User: The target is a bacterial SnoaL-like domain-containing protein.

Target sequence: MTAWPTPTTTTTTTTTTTGYHEELTDMSKTADKTAEKEIREHFEEWFRDAAAKDLDAVMTKIADDAVSYEHDAPLVYTGARAIRESCRQGFEVMAGELRWDIPDLRVMVRDDLAVSWGLNRMRAQEPGGEPVELWSRGTRVFQRIDGAWKMIHQHVSYPVDSETGRAATGLRPDR

Starting binder: MPGRSAYAQIAKKLAYQYYRNSKDPEARRLARDLLNANSEEFMDAHRALKDFARSRGEKAFFA

In silico complex, binder last:
Amino acid sequence: MTAWPTPTTTTTTTTTTTGYHEELTDMSKTADKTAEKEIREHFEEWFRDAAAKDLDAVMTKIADDAVSYEHDAPLVYTGARAIRESCRQGFEVMAGELRWDIPDLRVMVRDDLAVSWGLNRMRAQEPGGEPVELWSRGTRVFQRIDGAWKMIHQHVSYPVDSETGRAATGLRPDR
Amino acid sequence: MPGRSAYAQIAKKLAYQYYRNSKDPEARRLARDLLNANSEEFMDAHRALKDFARSRGEKAFFA
């Protein structure tokens, strides 16, 4: 009987332990699929909260010590207070209808850590005007903290044209 | 999570529409100022264009 060390050691796997290893692996994959679903639901709520311009709701999903790399200056936003002010200014700028989503969202979960990536789509239209649409890249890191998934880091960007030094804000996913 | 920088680029796209569609020299100047604003200038330029549009009863940037 090999209760110690853990299953990842060089303990010879016998018939009696094979079932436990397979069951633990199945439970881990199920937990990761459940967590992936939680993260995807987190994004759907976030999209709604941002569309409603509900700053308090948006911020519940962000860790107190989160770090954000945004599309432009400053070089870094450190902490929830700085990120909150950035979001508040964003809501001030676009008081009208704006939609954010990530149609190609990918999510990877390992235990209490998750990573997501995809193309951010921002859509807006003024009354009587033509719609505008903007795409950027986003990668986000989440940690389960006190039973809840919180964003601890995000990195969003536009491609930079290396010859001009300008952000390429007009690109769209391939057709 | 979209912050100011994501909304700023959307606002610049809308300002470009406003610029193209207006013949008023002040409207065009304010829109051009917003289009050219760096991160330090952006909020003031946006507020100036929004206030101008509101003063004329236009719906751009007022929402």

All structures and outcomes here are computed predictions, not measurements.

What does p.Ser5Arg do to binding?

Expert: It weakens predicted binding sharply. Binder Ser5, in the first helix, nestles against target His71 and hydrogen-bonds to it. Arginine gives this up and lies against target Asp72, probably because it is too long for the spot. The starting binder remains the template.

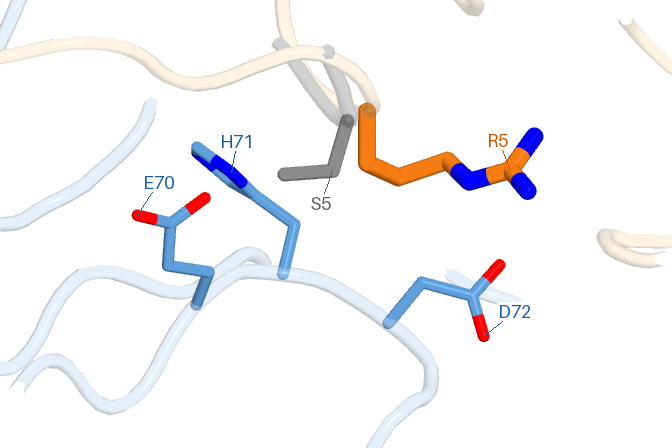
The p.Ser5Arg swap beside target Glu70, His71 and Asp72, with the old side chain gray, the new one orange and target residues blue. Dashes in these pictures mark polar contacts in a single prediction; the description keeps to bonds found in a majority of the models.

User: Say we put p.Pro2Phe into the binder. Gain, loss, or no real change?

Expert: No real change is predicted. In the binder's opening loop, Pro2 touches target Trp100 and Met122. Phenylalanine keeps Trp100 and reaches target Trp46, Ala50, Val58 and Cys87, but binder Met1 loses the last two, suggesting a trade.

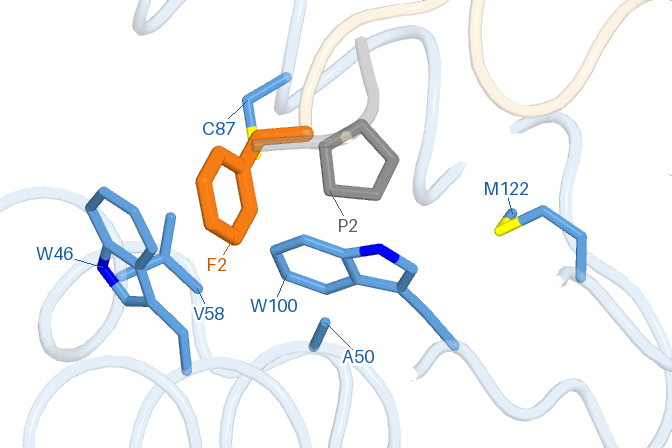
The p.Pro2Phe swap with target Trp46, Val58, Cys87 and Trp100.

User: Does p.Arg47Lys bind more strongly than the template?

Expert: No, modelled binding matches the template. Binder Arg47, in the third helix, pairs with target Glu92 but sits near the like-charged target Arg88. Lysine makes no lasting contact, so attraction and repulsion may disappear together.

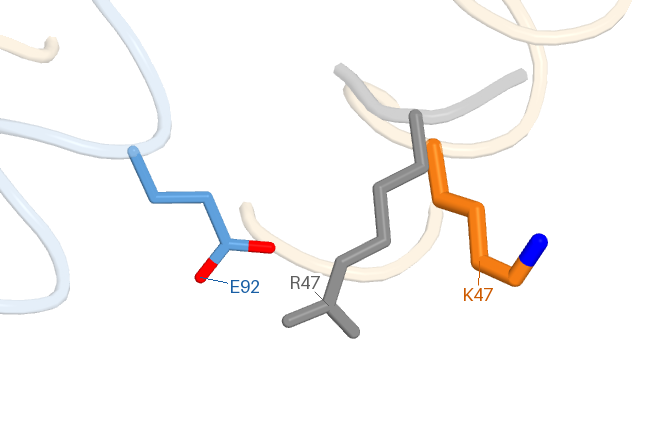
The p.Arg47Lys swap with target Glu92.

User: True or false: p.Pro2Ile/p.Ala11Leu binds less tightly than the template.

Expert: False; predicted binding is roughly equal. Binder Ile2 keeps target Trp100 but loses Met122. In the first helix, Leu11 rests on target Val93 and Met94, which alanine only grazes, while binder Tyr7 loses target Val93 and Met122.

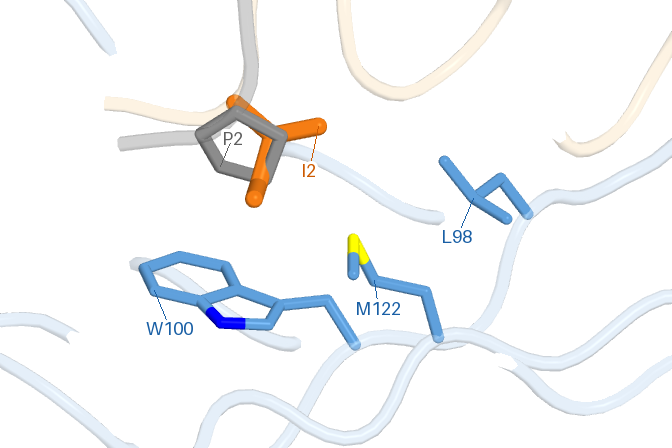
The p.Pro2Ile swap with target Leu98, Trp100 and Met122.

User: What does p.Pro2Phe/p.Arg47Lys do?

Expert: Nothing notable; computed binding holds steady. Binder Lys47 again lacks the salt bridge. Phe2 now keeps proline's partners and adds target His71 and Asn120, so the ring seems to have no single preferred seat.

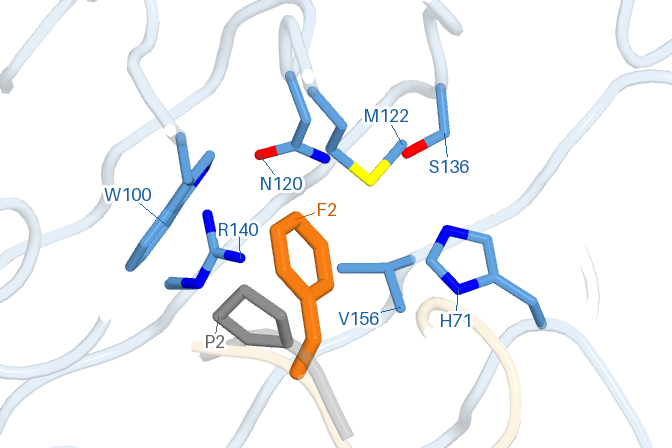
The p.Pro2Phe swap with target His71, Trp100, Asn120 and Met122.

User: Suppose we introduce p.Lys13Leu/p.Ser39Leu. Gain, loss, or neither?

Expert: Neither, by prediction. Binder Leu13, in the first helix, keeps target Val132 but drops lysine's contact with Leu134 and hydrogen bond to the Thr169 backbone. Binder loop residue Ser39 only brushes target Asp72 and Ala73, and leucine there finds no stable partner.

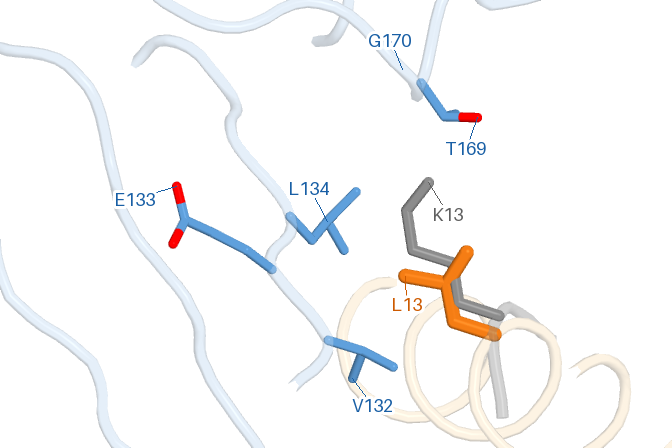
The p.Lys13Leu swap with target Val132, Leu134 and Thr169.

User: Does p.Ala63Asn bring stronger binding?

Expert: No, expected binding stays level. The binder's last residue skims target Ala95 and Gly96 as alanine, and only Ala95 as asparagine.

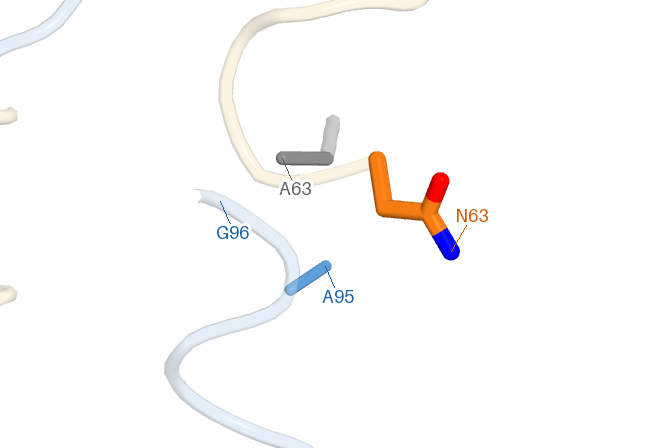
The p.Ala63Asn swap with target Ala95 and Gly96.

User: True or false: p.Met1Arg/p.Gly3Ser binds less tightly than the template.

Expert: True, it is predicted to bind less tightly. Binder Met1 fills a hydrophobic pocket of target Trp46, Ala50, Val58, Cys87 and Trp100, its backbone bonding to Gln154. Arginine keeps only Val58 and Cys87, though it forms a salt bridge with target Glu70. Binder Ser3 bonds to target His71, whereas glycine makes little contact, and binder Arg4 loses its backbone bonds to target Ser86. Charge in a greasy pocket is a plausible cause, but neither swap is tested alone.

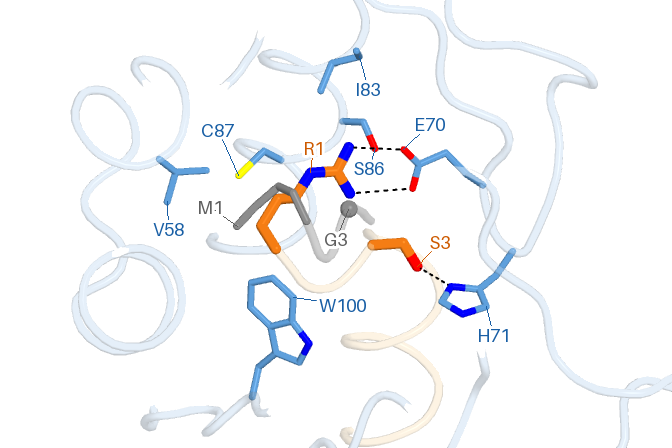
The p.Met1Arg/p.Gly3Ser swaps with target Val58, Glu70, His71, Cys87 and Trp100.

User: What does p.Arg4Asn/p.Ile10Asn do to binding?

Expert: It greatly weakens modelled binding. In the binder's first helix, Asn4 keeps arginine's bonds to target Ser86 and Gln89 but loses those to Asp72 and Ala73. Binder Ile10 sits among target Met94, Leu98, Met122, Val132 and Leu134, and asparagine exchanges most of that packing for hydrogen bonds to the target backbone. A polar group probably suits this patch poorly, although the two swaps' effects cannot be separated.

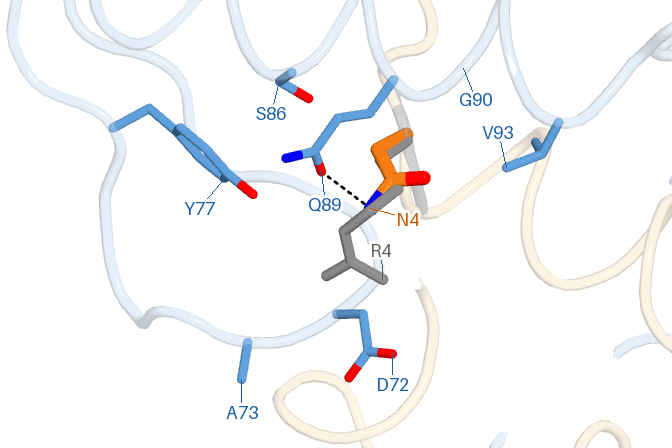
The p.Arg4Asn swap with target Asp72, Ala73, Ser86 and Gln89.

User: Say we make p.Phe61Ser. Gain, loss, or no real change?

Expert: A predicted gain, and this design becomes the template. In the binder's tail, Phe61 bonds through its backbone to target Glu126. Serine keeps that, adds a side-chain bond to Glu126, and pairs its backbone with those of target Ala95 and Gly96. The tail may settle better against these loops.

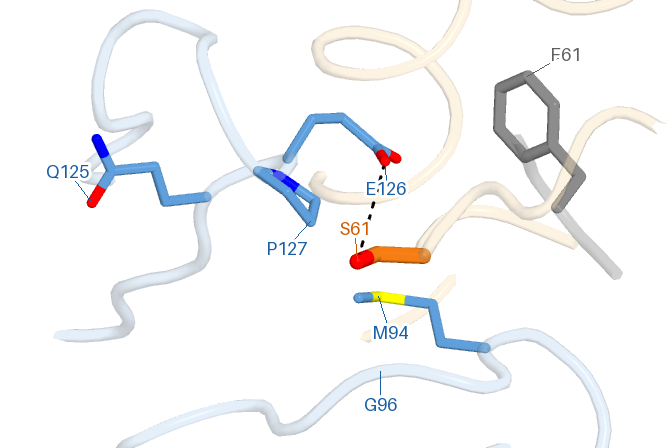
The p.Phe61Ser swap with target Gly96 and Glu126, the old binder overlaid on the new pose.

User: Does p.Gly3Leu/p.Gln9Glu bind more strongly than this template?

Expert: Yes, stronger binding is predicted, and both swaps join the template. Where glycine hardly reaches the target, binder Leu3 presses against target Glu70, Ile83, Ser86 and Cys87. Binder Glu9, in the first helix, keeps target Leu134 and Thr169, loses Tyr158 and gains a hydrogen bond to Thr169. Filling space at position 3 may help, but neither swap can take sole credit.

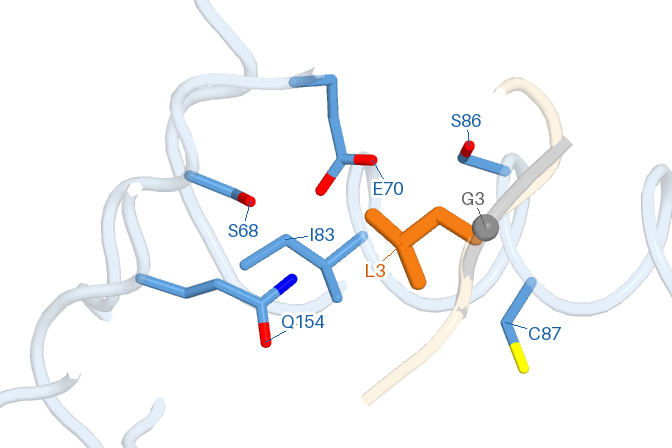
The p.Gly3Leu swap with target Glu70, Ile83, Ser86 and Cys87.

User: True or false: p.Ser61Phe binds less tightly than the template.

Expert: False; computed binding is about equal, and Ser61 stays. The restored binder Phe61 keeps the backbone bonds to target Ala95, Gly96 and Glu126, and leans on Gly96, Glu126 and Pro127. The earlier gain may therefore reflect the tail's placement more than serine itself.

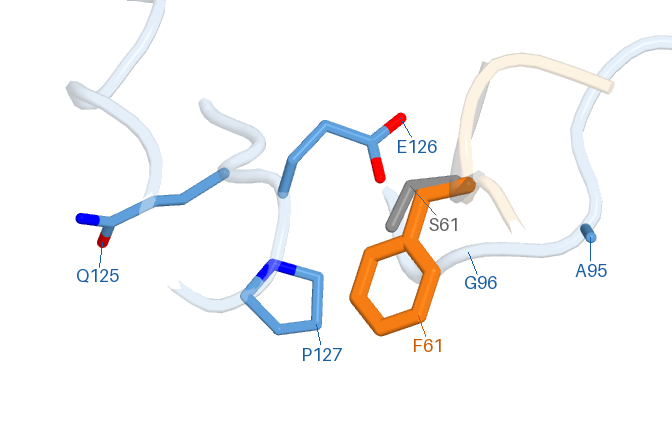
The p.Ser61Phe swap with target Ala95, Gly96, Glu126 and Pro127.

User: What does p.Ile10Leu do?

Expert: Predicted binding holds steady. Binder Leu10 keeps target Met94, Met122 and Leu134 and trades Leu98 for Ala124. The patch appears to accept either hydrophobic shape.

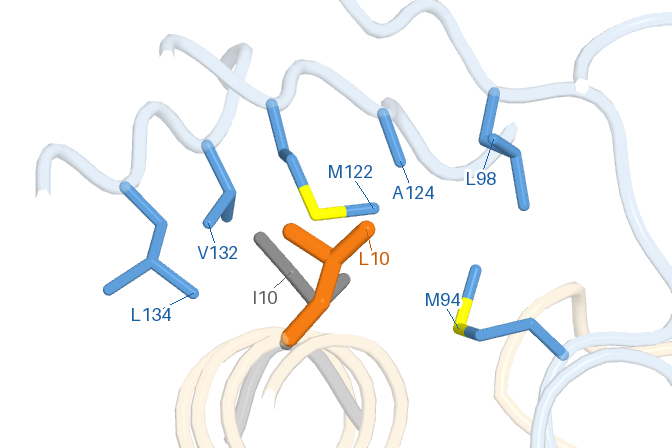
The p.Ile10Leu swap with target Met94, Leu98, Met122, Ala124 and Leu134.

User: Suppose the binder carries p.Phe42Asn. Gain, loss, or neither?

Expert: A predicted loss. Binder Phe42, in the third helix, covers target Val93, while the smaller, polar asparagine holds no contact. Losing that cover probably outweighs the packing that binder Ile10 gains elsewhere.

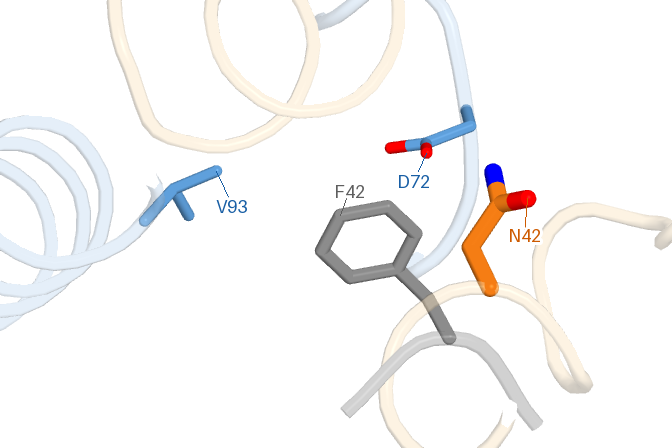
The p.Phe42Asn swap with target Asp72 and Val93.

User: Does p.Arg4Leu bring stronger binding than the template's?

Expert: Yes, modelled binding strengthens, making this design the template. Binder Arg4 has already lost its salt bridge to target Asp72 by this stage. Leucine gives up the bond to target Ala73, keeps the backbone bonds to Ser86, and lies against Ser86 as well as Gln89. Binder Met43 also gains contact with target Val93. Nonpolar packing seems to serve better here than an unpaired charge.

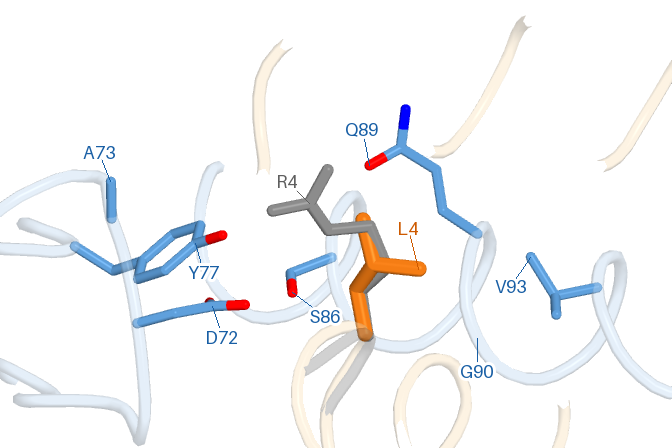
The p.Arg4Leu swap with target Asp72, Ala73, Ser86 and Gln89.

User: True or false: p.Ala60Phe binds less tightly than the template.

Expert: False; expected binding is much the same. In the binder's tail, Phe60 rests on target Glu126, which alanine scarcely reaches in this template. A ring against a charged loop residue may offer little.

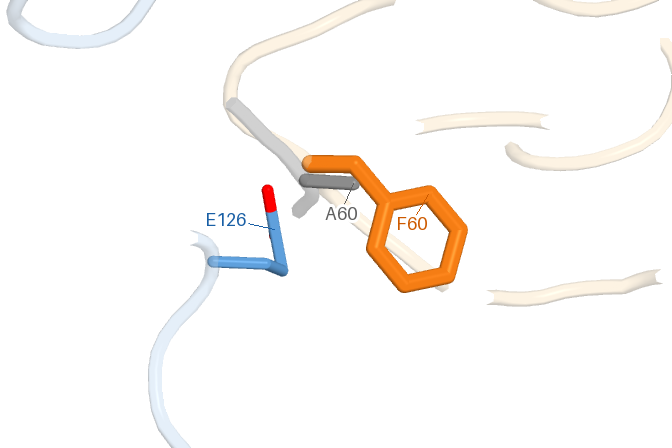
The p.Ala60Phe swap with target Glu126.

User: What does p.Arg20Lys/p.Ala60Phe do to binding?

Expert: Nothing notable is predicted, so the template stands. Binder position 20, in the first helix, has no lasting target contact with either side chain, and Phe60 again meets target Glu126.

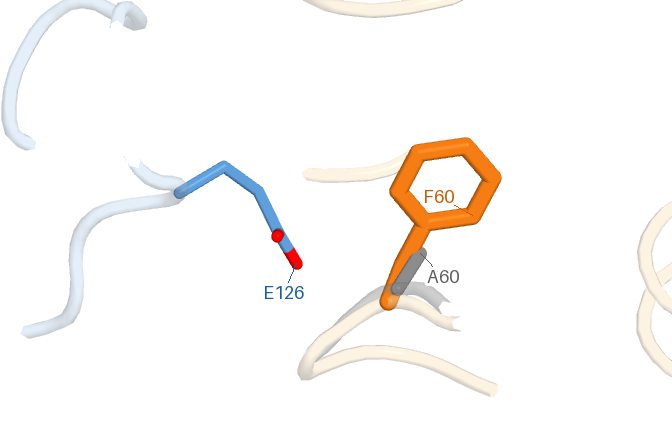
The p.Ala60Phe swap of this pair with target Glu126.

User: Which design is best overall, and what does this target want?

Expert: The best carries p.Gly3Leu/p.Arg4Leu/p.Gln9Glu/p.Phe61Ser. It is predicted to bind far better than the starting binder, with a confidently modelled interface.

Final binder: MPLLSAYAEIAKKLAYQYYRNSKDPEARRLARDLLNANSEEFMDAHRALKDFARSRGEKASFA

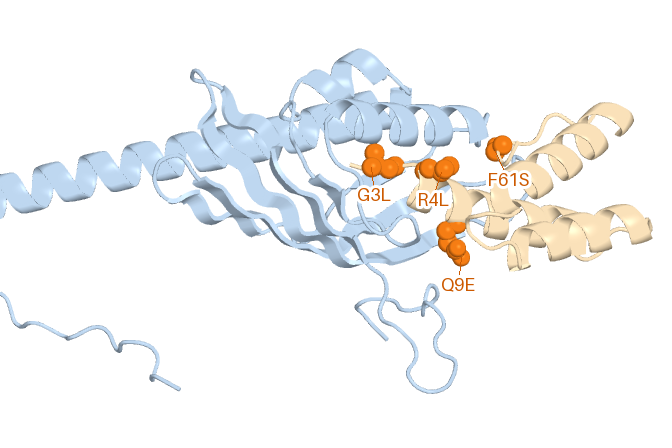
The final complex, with the target pale blue, the binder pale orange and side chains that differ from the start as orange spheres.

The predictions favor a hydrophobic front end on the binder: Met1 in the pocket around target Val58, Cys87 and Trp100, Leu3 against target Ile83, and Leu4 with its backbone bonded to target Ser86. Binder position 5 appears to need a small hydrogen-bonding side chain beside target His71.

Further along, they favor isoleucine or leucine at binder position 10, which shares target Met94 with binder Tyr7, and phenylalanine at position 42 over target Val93. The binder's tail does well with its backbone bonded to target Ala95, Gly96 and Glu126, which either serine or phenylalanine at position 61 can allow.

The swaps tried at binder positions 2, 11, 13, 20, 39, 47, 60 and 63 make little predicted difference. The predictions argue against arginine at 5 and asparagine at 42 and, on the weaker evidence of paired swaps, against charge at 1 or a polar side chain at 10.